# Nanobody design against a Rieske 2Fe-2S protein

The target is a Rieske 2Fe-2S domain-containing protein from Betaproteobacteria: MPWKKVCSLNDLEKDQIAEFDVQGVLVAVVRGENQPVVIPPMCPHLEEPLCEGVCDGRTLTCHKHLWQWDLETGNPMGLAQKPLKRYDSKVEGDTLFALIDQEILYDYE

The starting binder is a 121-residue nanobody (VHH): QVQLQESGGGLVQAGGSLRLSCAASGTNFIINVMGWYRQAPGKEREFVAAIYSGGSTAYADSVKGRFTISRDNAKNTVYLQMNSLKPEDTAVYYCAVQLYDPRYEPYELYWGQGTQVTVSS

Computed backbone of the complex, before any changes:
Amino acid sequence: MPWKKVCSLNDLEKDQIAEFDVQGVLVAVVRGENQPVVIPPMCPHLEEPLCEGVCDGRTLTCHKHLWQWDLETGNPMGLAQKPLKRYDSKVEGDTLFALIDQEILYDYE
Amino acid sequence: QVQLQESGGGLVQAGGSLRLSCAASGTNFIINVMGWYRQAPGKEREFVAAIYSGGSTAYADSVKGRFTISRDNAKNTVYLQMNSLKPEDTAVYYCAVQLYDPRYEPYELYWGQGTQVTVSS
Repeated sequence: MPWKKVCSLNDLEKDQIAEFDVQGVLVAVVRGENQPVVIPPMCPHLEEPLCEGVCDGRTLTCHKHLWQWDLETGNPMGLAQKPLKRYDSKVEGDTLFALIDQEILYDYE
Repeated sequence: QVQLQESGGGLVQAGGSLRLSCAASGTNFIINVMGWYRQAPGKEREFVAAIYSGGSTAYADSVKGRFTISRDNAKNTVYLQMNSLKPEDTAVYYCAVQLYDPRYEPYELYWGQGTQVTVSS
């Protein structure tokens, strides 16, 4: 499965959460204090866009019910009861790539 | 059964400071997260800041560096110190909490009545 271009790092600021369409798959990119993380765009809890949340370096917080995750591991923090799923990603030059085999979805039931 | 009372709002000039307080009252509950949201006229309620029982915090980008949230667990009280206030901070500020209590829906936020903050130029 080939790596797909997601965005240029020049298009992201620290702690920014932005959405990108990668060949028909919508993803969110979170640029924290470390390498950017590529994730499904919706909160693991409910279909709420994570781009409306906040990042503070290492922690992603959904704005709706305040669930939190460690960005580097996906481990739940605070109130969160489900892990944050992530796409494998890498940076070459100033371009961010993700390994997207199929869209990652959450089960909300 | 949980009741939230905000206080500390008012009128302040741009560049000034205010400190909001919110006390949670009731019995037999544990507060996991306390937070602040705000709503300006004609806009949706937006997240401002939260503090979790373990001490971690989260802030909206628009308030980072200017607002500080803290809590006093013994008093079940959350504070929002608002510095360098701008006219765009004008809103009704609402306290919100999430509880560990079998009488309440898990993960739901419970809201106070709100306190008005007005920042004049």

Numbering is sequential along each chain, with no antibody scheme applied. All structures and binding outcomes here are predictions, untested by experiment.

The target site combines strand residues T61, L66, W67 and Q68 with loop residues H45, V54, D56, H63, K64, H65, G78, L79 and Q81. Initially, binder V33, F47, A50, Y52 and L109 surround target L66, while binder N32, V33 and Q98 meet target L79. Binder Y37 and Y52 hydrogen-bond to the target backbone at H63 and L66, respectively. Each step mutates the baseline, meaning the best binder so far.

## CDR2 and CDR3 along the L66 strand

Step 1 pairs Y52L with A58S in CDR2. Next to the baseline, the variant is predicted to bind far worse. Leucine cannot supply the side-chain hydrogen bond to target L66, and serine puts a polar group where alanine meets target T61. No reliable pose emerges, so either mutation could be responsible.

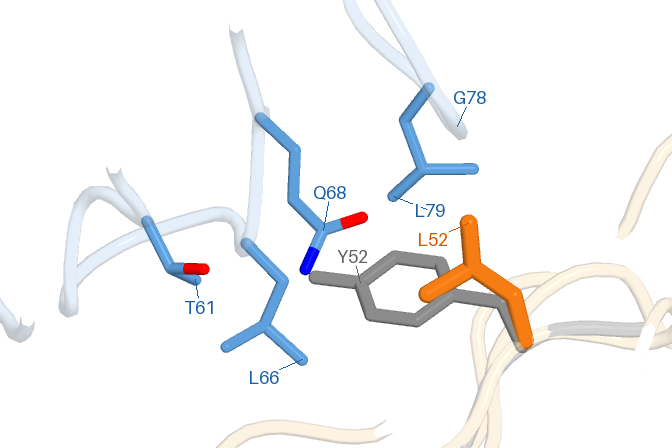
Y52L overlaid on the baseline pose near target L66 and Q68, with the old side chain gray, the new one orange and target residues blue. These views use one predicted model apiece and draw its polar contacts as dashes; the text goes by what most predictions agree on, which may be fewer bonds.

Step 2 combines V33M and Y107V, and predicted affinity drops sharply. In the baseline, binder V33 sits against target L66 and L79, and binder Y107 against target W67 and Q81. Methionine may crowd the leucines, or valine may fit its patch poorly, but the complex is too uncertain to tell.

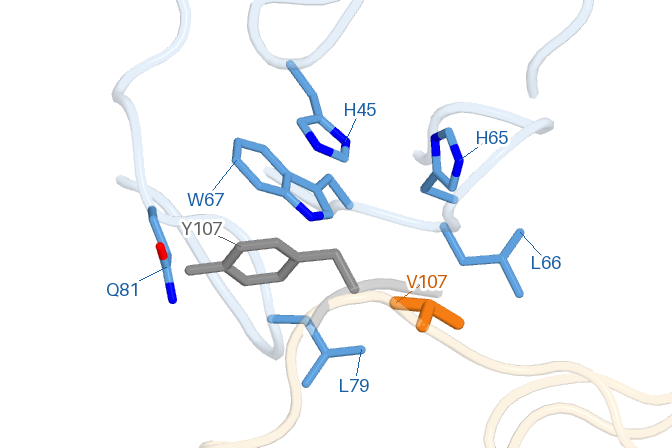
Y107V beside target H45, W67 and Q81.

In step 3, A58L, Y107V and L109F make the nanobody a much poorer predicted binder. They add bulk where binder A58 meets target T61 and binder L109 meets target L66, while removing the ring beside target W67. Crowding is plausible, although the new contacts cannot be placed reliably.

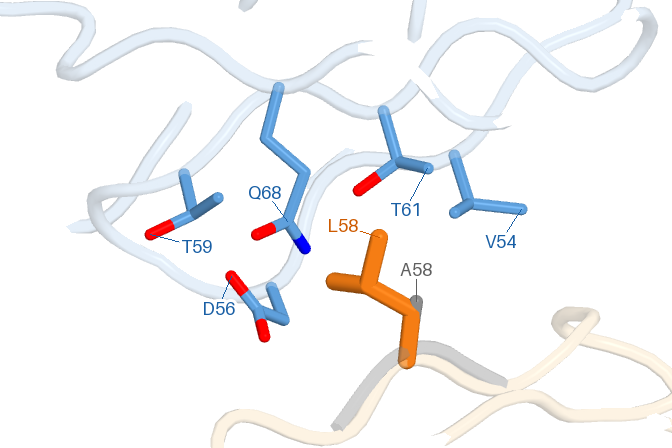
A58L overlaid on the baseline pose near target V54, D56 and T61.

Step 4 introduces Y52L, Y59K and Y107R, and modeling suggests a loss of affinity. Two of these tyrosines engage the target strand from L66 to Q68, while binder Y59 only grazes target V54. Lost ring contacts or added positive charge could matter, but there is no dependable pose to check. The starting design remains the baseline.

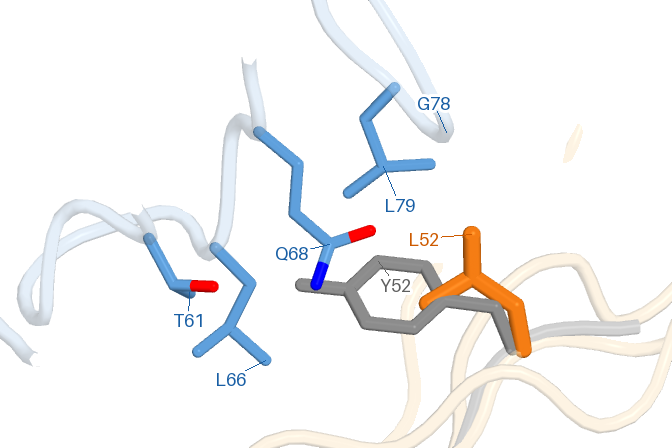
Y52L superimposed on the baseline pose beside target T61, L66 and Q68.

## Around target L66 and L79

Step 5 is Q98G in CDR3, and as a result predicted affinity increases. Glutamine rests against target L79, which glycine hardly reaches. Elsewhere, binder Y37 gains contact with target L66 and binder L109 with target H65, while binder K64 loses its salt bridge to target D15 and binder Y107 leaves target Q81. Removing the side chain may let the central surfaces settle closer. Q98G joins the baseline.

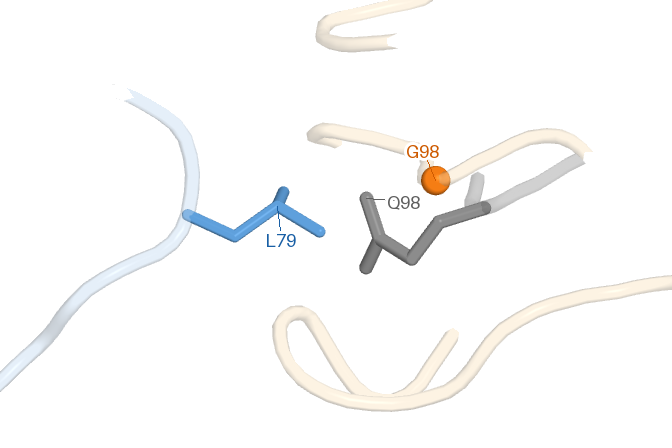
Q98G next to target L79.

Swap in A50L, Y107S and L109S for step 6, and the nanobody ends up a far weaker predicted binder. In the baseline, binder A50 and L109 both touch target L66, and binder Y107 lies against target H45 and W67. Leucine may overfill the space at position 50, and the serines offer little nonpolar surface. No trustworthy pose is available to separate these effects.

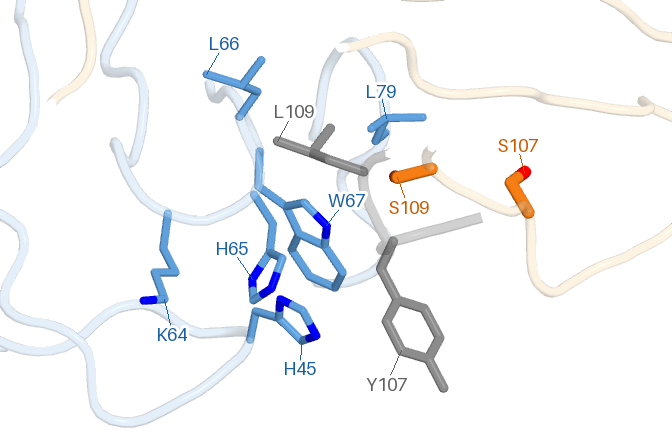
L109S and Y107S overlaid on the baseline pose near target H45, H65, L66 and W67.

Step 7 carries Y52F, Y59A and the reversion G98Q, and is predicted to bind worse than the baseline. Phenylalanine stays on target Q68 but lacks the hydroxyl for the backbone bond to L66. Binder position 59 remains marginal. The restored glutamine meets target L79 and hydrogen-bonds to the H65 backbone, yet binder V33 loses target L79, and binder Y37 and L109 lose target L66. The new bond apparently does not repay these losses.

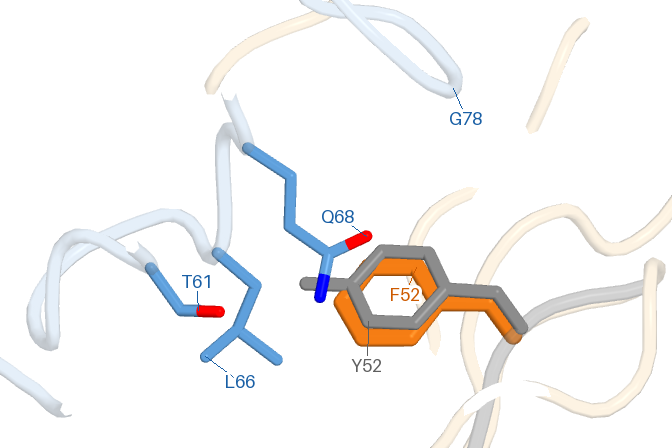
Y52F beside target L66, Q68 and G78.

With Y52H, G98R and P106A in step 8, computed affinity falls steeply. Histidine may be too short to reach the target L66 backbone, arginine brings bulk and charge near target L79, and alanine replaces a proline that only skims that leucine. These are tentative explanations, since the variant has no convincing bound arrangement.

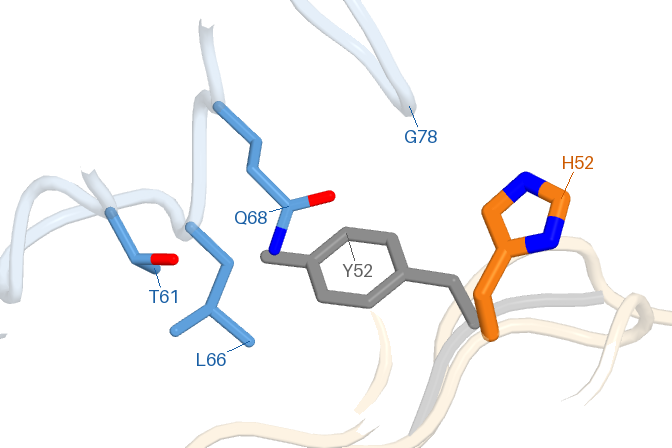
Y52H overlaid on the baseline pose near target L66 and Q68.

## CDR1 and CDR2 at the flanks

In step 9, N32V and A58V make a better predicted binder than the baseline. Binder V32 keeps the asparagine's contacts with target G78 and L79, while position 58 shifts its packing from target T61 to V54. Binder K64 loses a hydrogen bond to the target C55 backbone. Compact nonpolar side chains probably suit these patches, though neither mutation is tested alone. Both are carried forward.

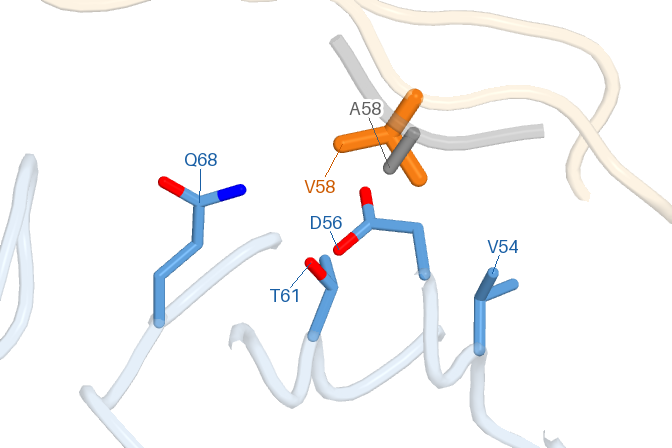
A58V among target V54, D56 and T61.

Step 10 applies V32N, G54D and G98Q, and the modeled binder loses affinity. Asparagine keeps target L79 but loses G78, and binder position 54 has no stable contact before or after. Glutamine again bonds to the target H65 backbone while binder V33 and Y37 lose target L79 and L66, respectively. The repetition suggests that Q98 interferes with packing around the two leucines.

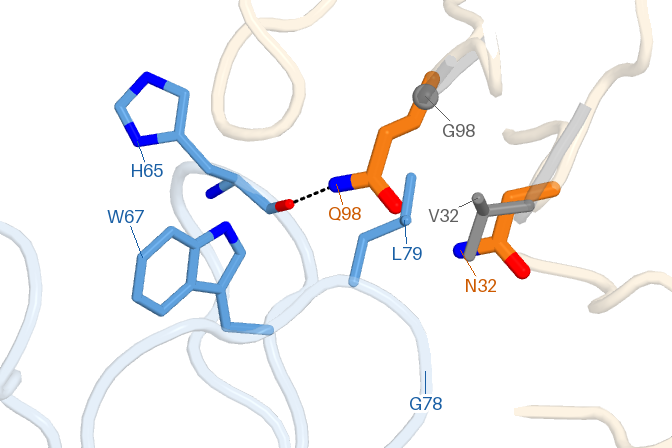
V32N and G98Q near target H65, G78 and L79.

## CDR3 and the hydrophobic center

Step 11 is Y100L alone, and predicted affinity roughly holds. The tyrosine has no persistent target contact and leucine merely brushes target Q81, so little changes at the interface. The baseline keeps Y100.

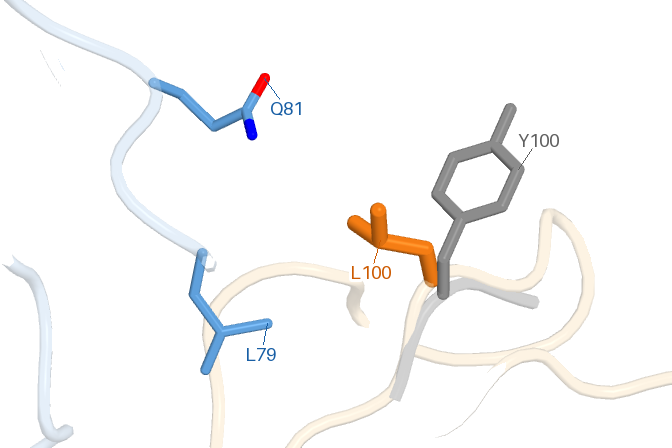
Y100L near target L79 and Q81.

Put in A50V and L109Q for step 12, and the result is a much weaker binder in the model. Both original residues touch target L66, and binder L109 also meets target H65. A branched side chain may not fit at position 50, and a polar amide may suit the leucine patch poorly. The variant's pose is unresolved, leaving both explanations open.

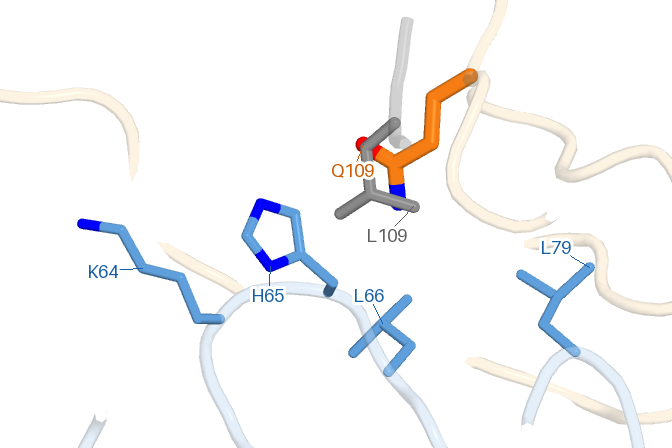
L109Q beside target H65 and L66.

Step 13 combines L99M, Y100L and Y107A, and the variant is predicted to bind better than the baseline. Binder position 99 still only grazes target L79, but L100 now packs against it. Alanine retains the tyrosine's contacts with target H45 and W67, so a ring is not required there. Since Y100L alone is neutral, its companions may help CDR3 seat differently. All three enter the baseline.

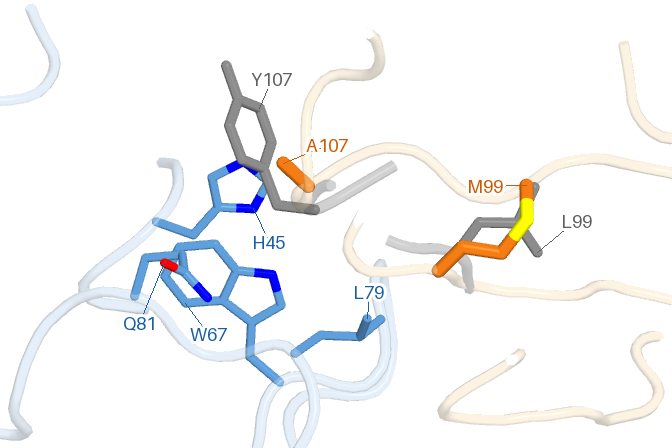
Y107A and L99M with target H45, W67, L79 and Q81.

## The L66 backbone and neighboring patches

In step 14, the Y52N variant's predicted affinity decreases greatly. Asparagine loses the hydrogen bond to the target L66 backbone and scarcely reaches Q68. This single mutation isolates the importance of binder Y52. Polarity alone seems insufficient, probably because the tyrosine ring both provides packing and holds the hydroxyl at the necessary distance.

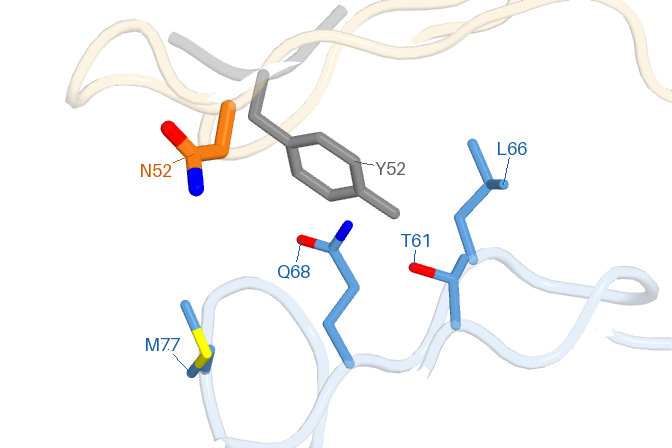
Y52N near target T61, L66 and Q68.

Relative to the baseline, L100F and L109V in step 15 give a far poorer predicted binder. Phenylalanine leaves target L79 for a glancing contact with Q81. The shorter valine keeps target H65 but loses L66, and binder A107 loses target H45. Giving up packing on both target leucines probably contributes to the large decline.

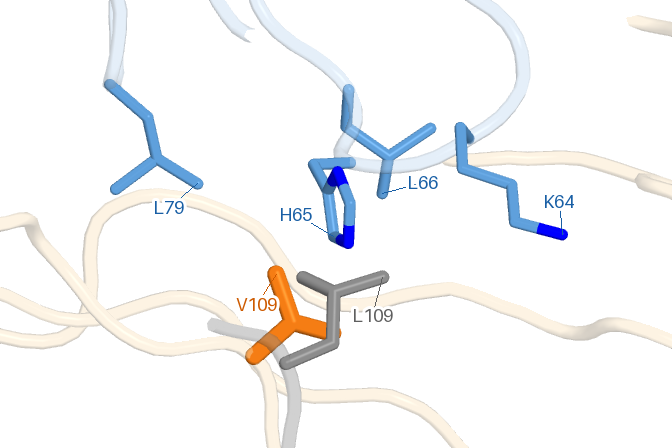
L109V beside target H65, L66 and L79.

Step 16 is A107L, and modeling suggests that the binder retains about the same affinity. Leucine stays on target H45, loses W67 and forms a hydrogen bond from its own backbone to target H65. The trade appears even, and the baseline keeps A107.

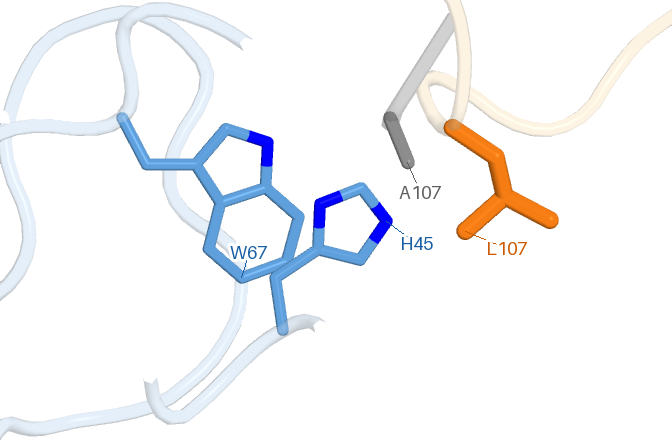
A107L with target H45 and W67.

As a result of V32L and Y59S in step 17, predicted affinity decreases. Leucine keeps target L79 but loses G78, while serine, like the tyrosine before it, only skims target V54. Valine's compact shape may fit the target loop better, although an effect from binder position 59 cannot be excluded.

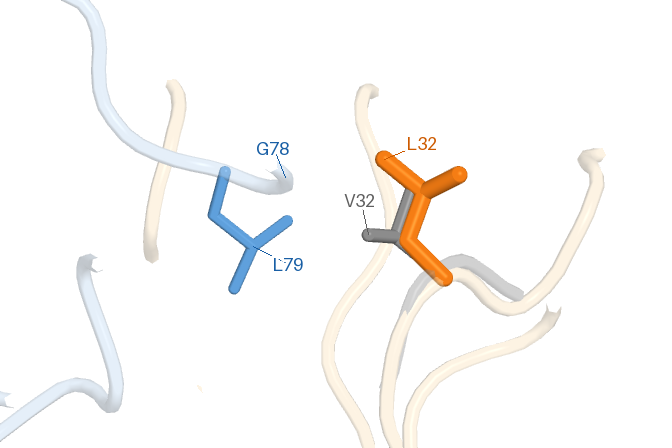
V32L beside target G78 and L79.

Swap in Y52F, V58I and P106E for step 18, and predicted binding ends up far weaker. Isoleucine preserves the contacts that binder V58 now makes with target V54 and T61. Phenylalanine, however, loses the target L66 backbone bond, and glutamate gives up proline's contact with target Q81. Binder L100 and L109 lose target L79 and L66, respectively, and binder A107 trades target H45 for L79. The missing hydroxyl and a CDR3 no longer stiffened by this proline could both contribute.

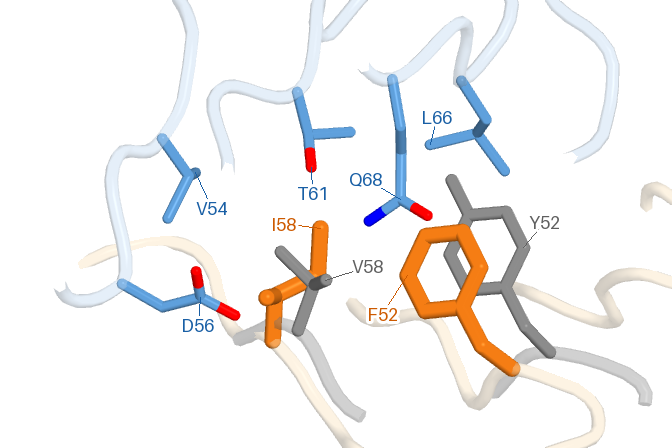
V58I and Y52F with target V54, T61, L66 and Q68.

## The whole interface

The best design comes from step 13 and is predicted to bind far better than the start. It carries N32V, A58V, Q98G, L99M, Y100L and Y107A, and its interface is modeled with confidence.

Its sequence is: QVQLQESGGGLVQAGGSLRLSCAASGTNFIIVVMGWYRQAPGKEREFVAAIYSGGSTVYADSVKGRFTISRDNAKNTVYLQMNSLKPEDTAVYYCAVGMLDPRYEPAELYWGQGTQVTVSS

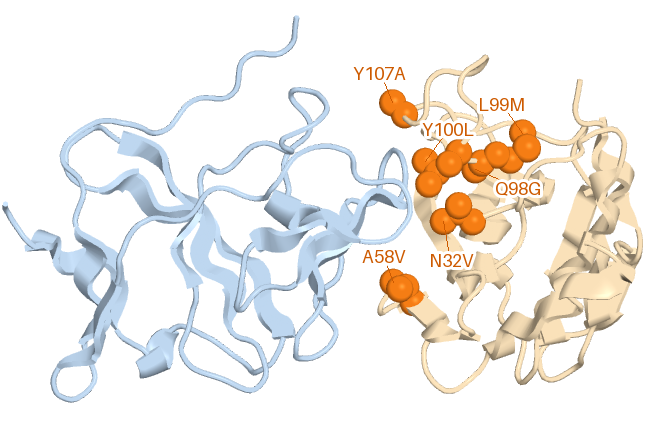
The final complex, with the target pale blue, the binder pale orange and side chains that differ from the start as orange spheres.

The predictions favor nonpolar packing around target L66 and L79, anchored by hydrogen bonds to the target backbone. Binder Y52 bonds to target L66 and lies against Q68, while framework Y37 bonds to target H63 and K64. Binder V33, Y37, F47, A50 and L109 enclose target L66, and binder V32, V33 and L100 cover target L79. Support for Y37 and F47 comes from contacts only, as neither is mutated.

Around this center, the models favor compact binder residues: valine at 32 and 58, glycine at 98 and proline at 106. Position 107 accepts alanine or leucine beside target H45. The salt bridge from binder K64 appears dispensable.

The clearest things to avoid are replacing binder Y52 and restoring glutamine at 98. Enlarging A50 or replacing L109 also accompanies much weaker predicted binding, although that evidence comes only from combined mutations.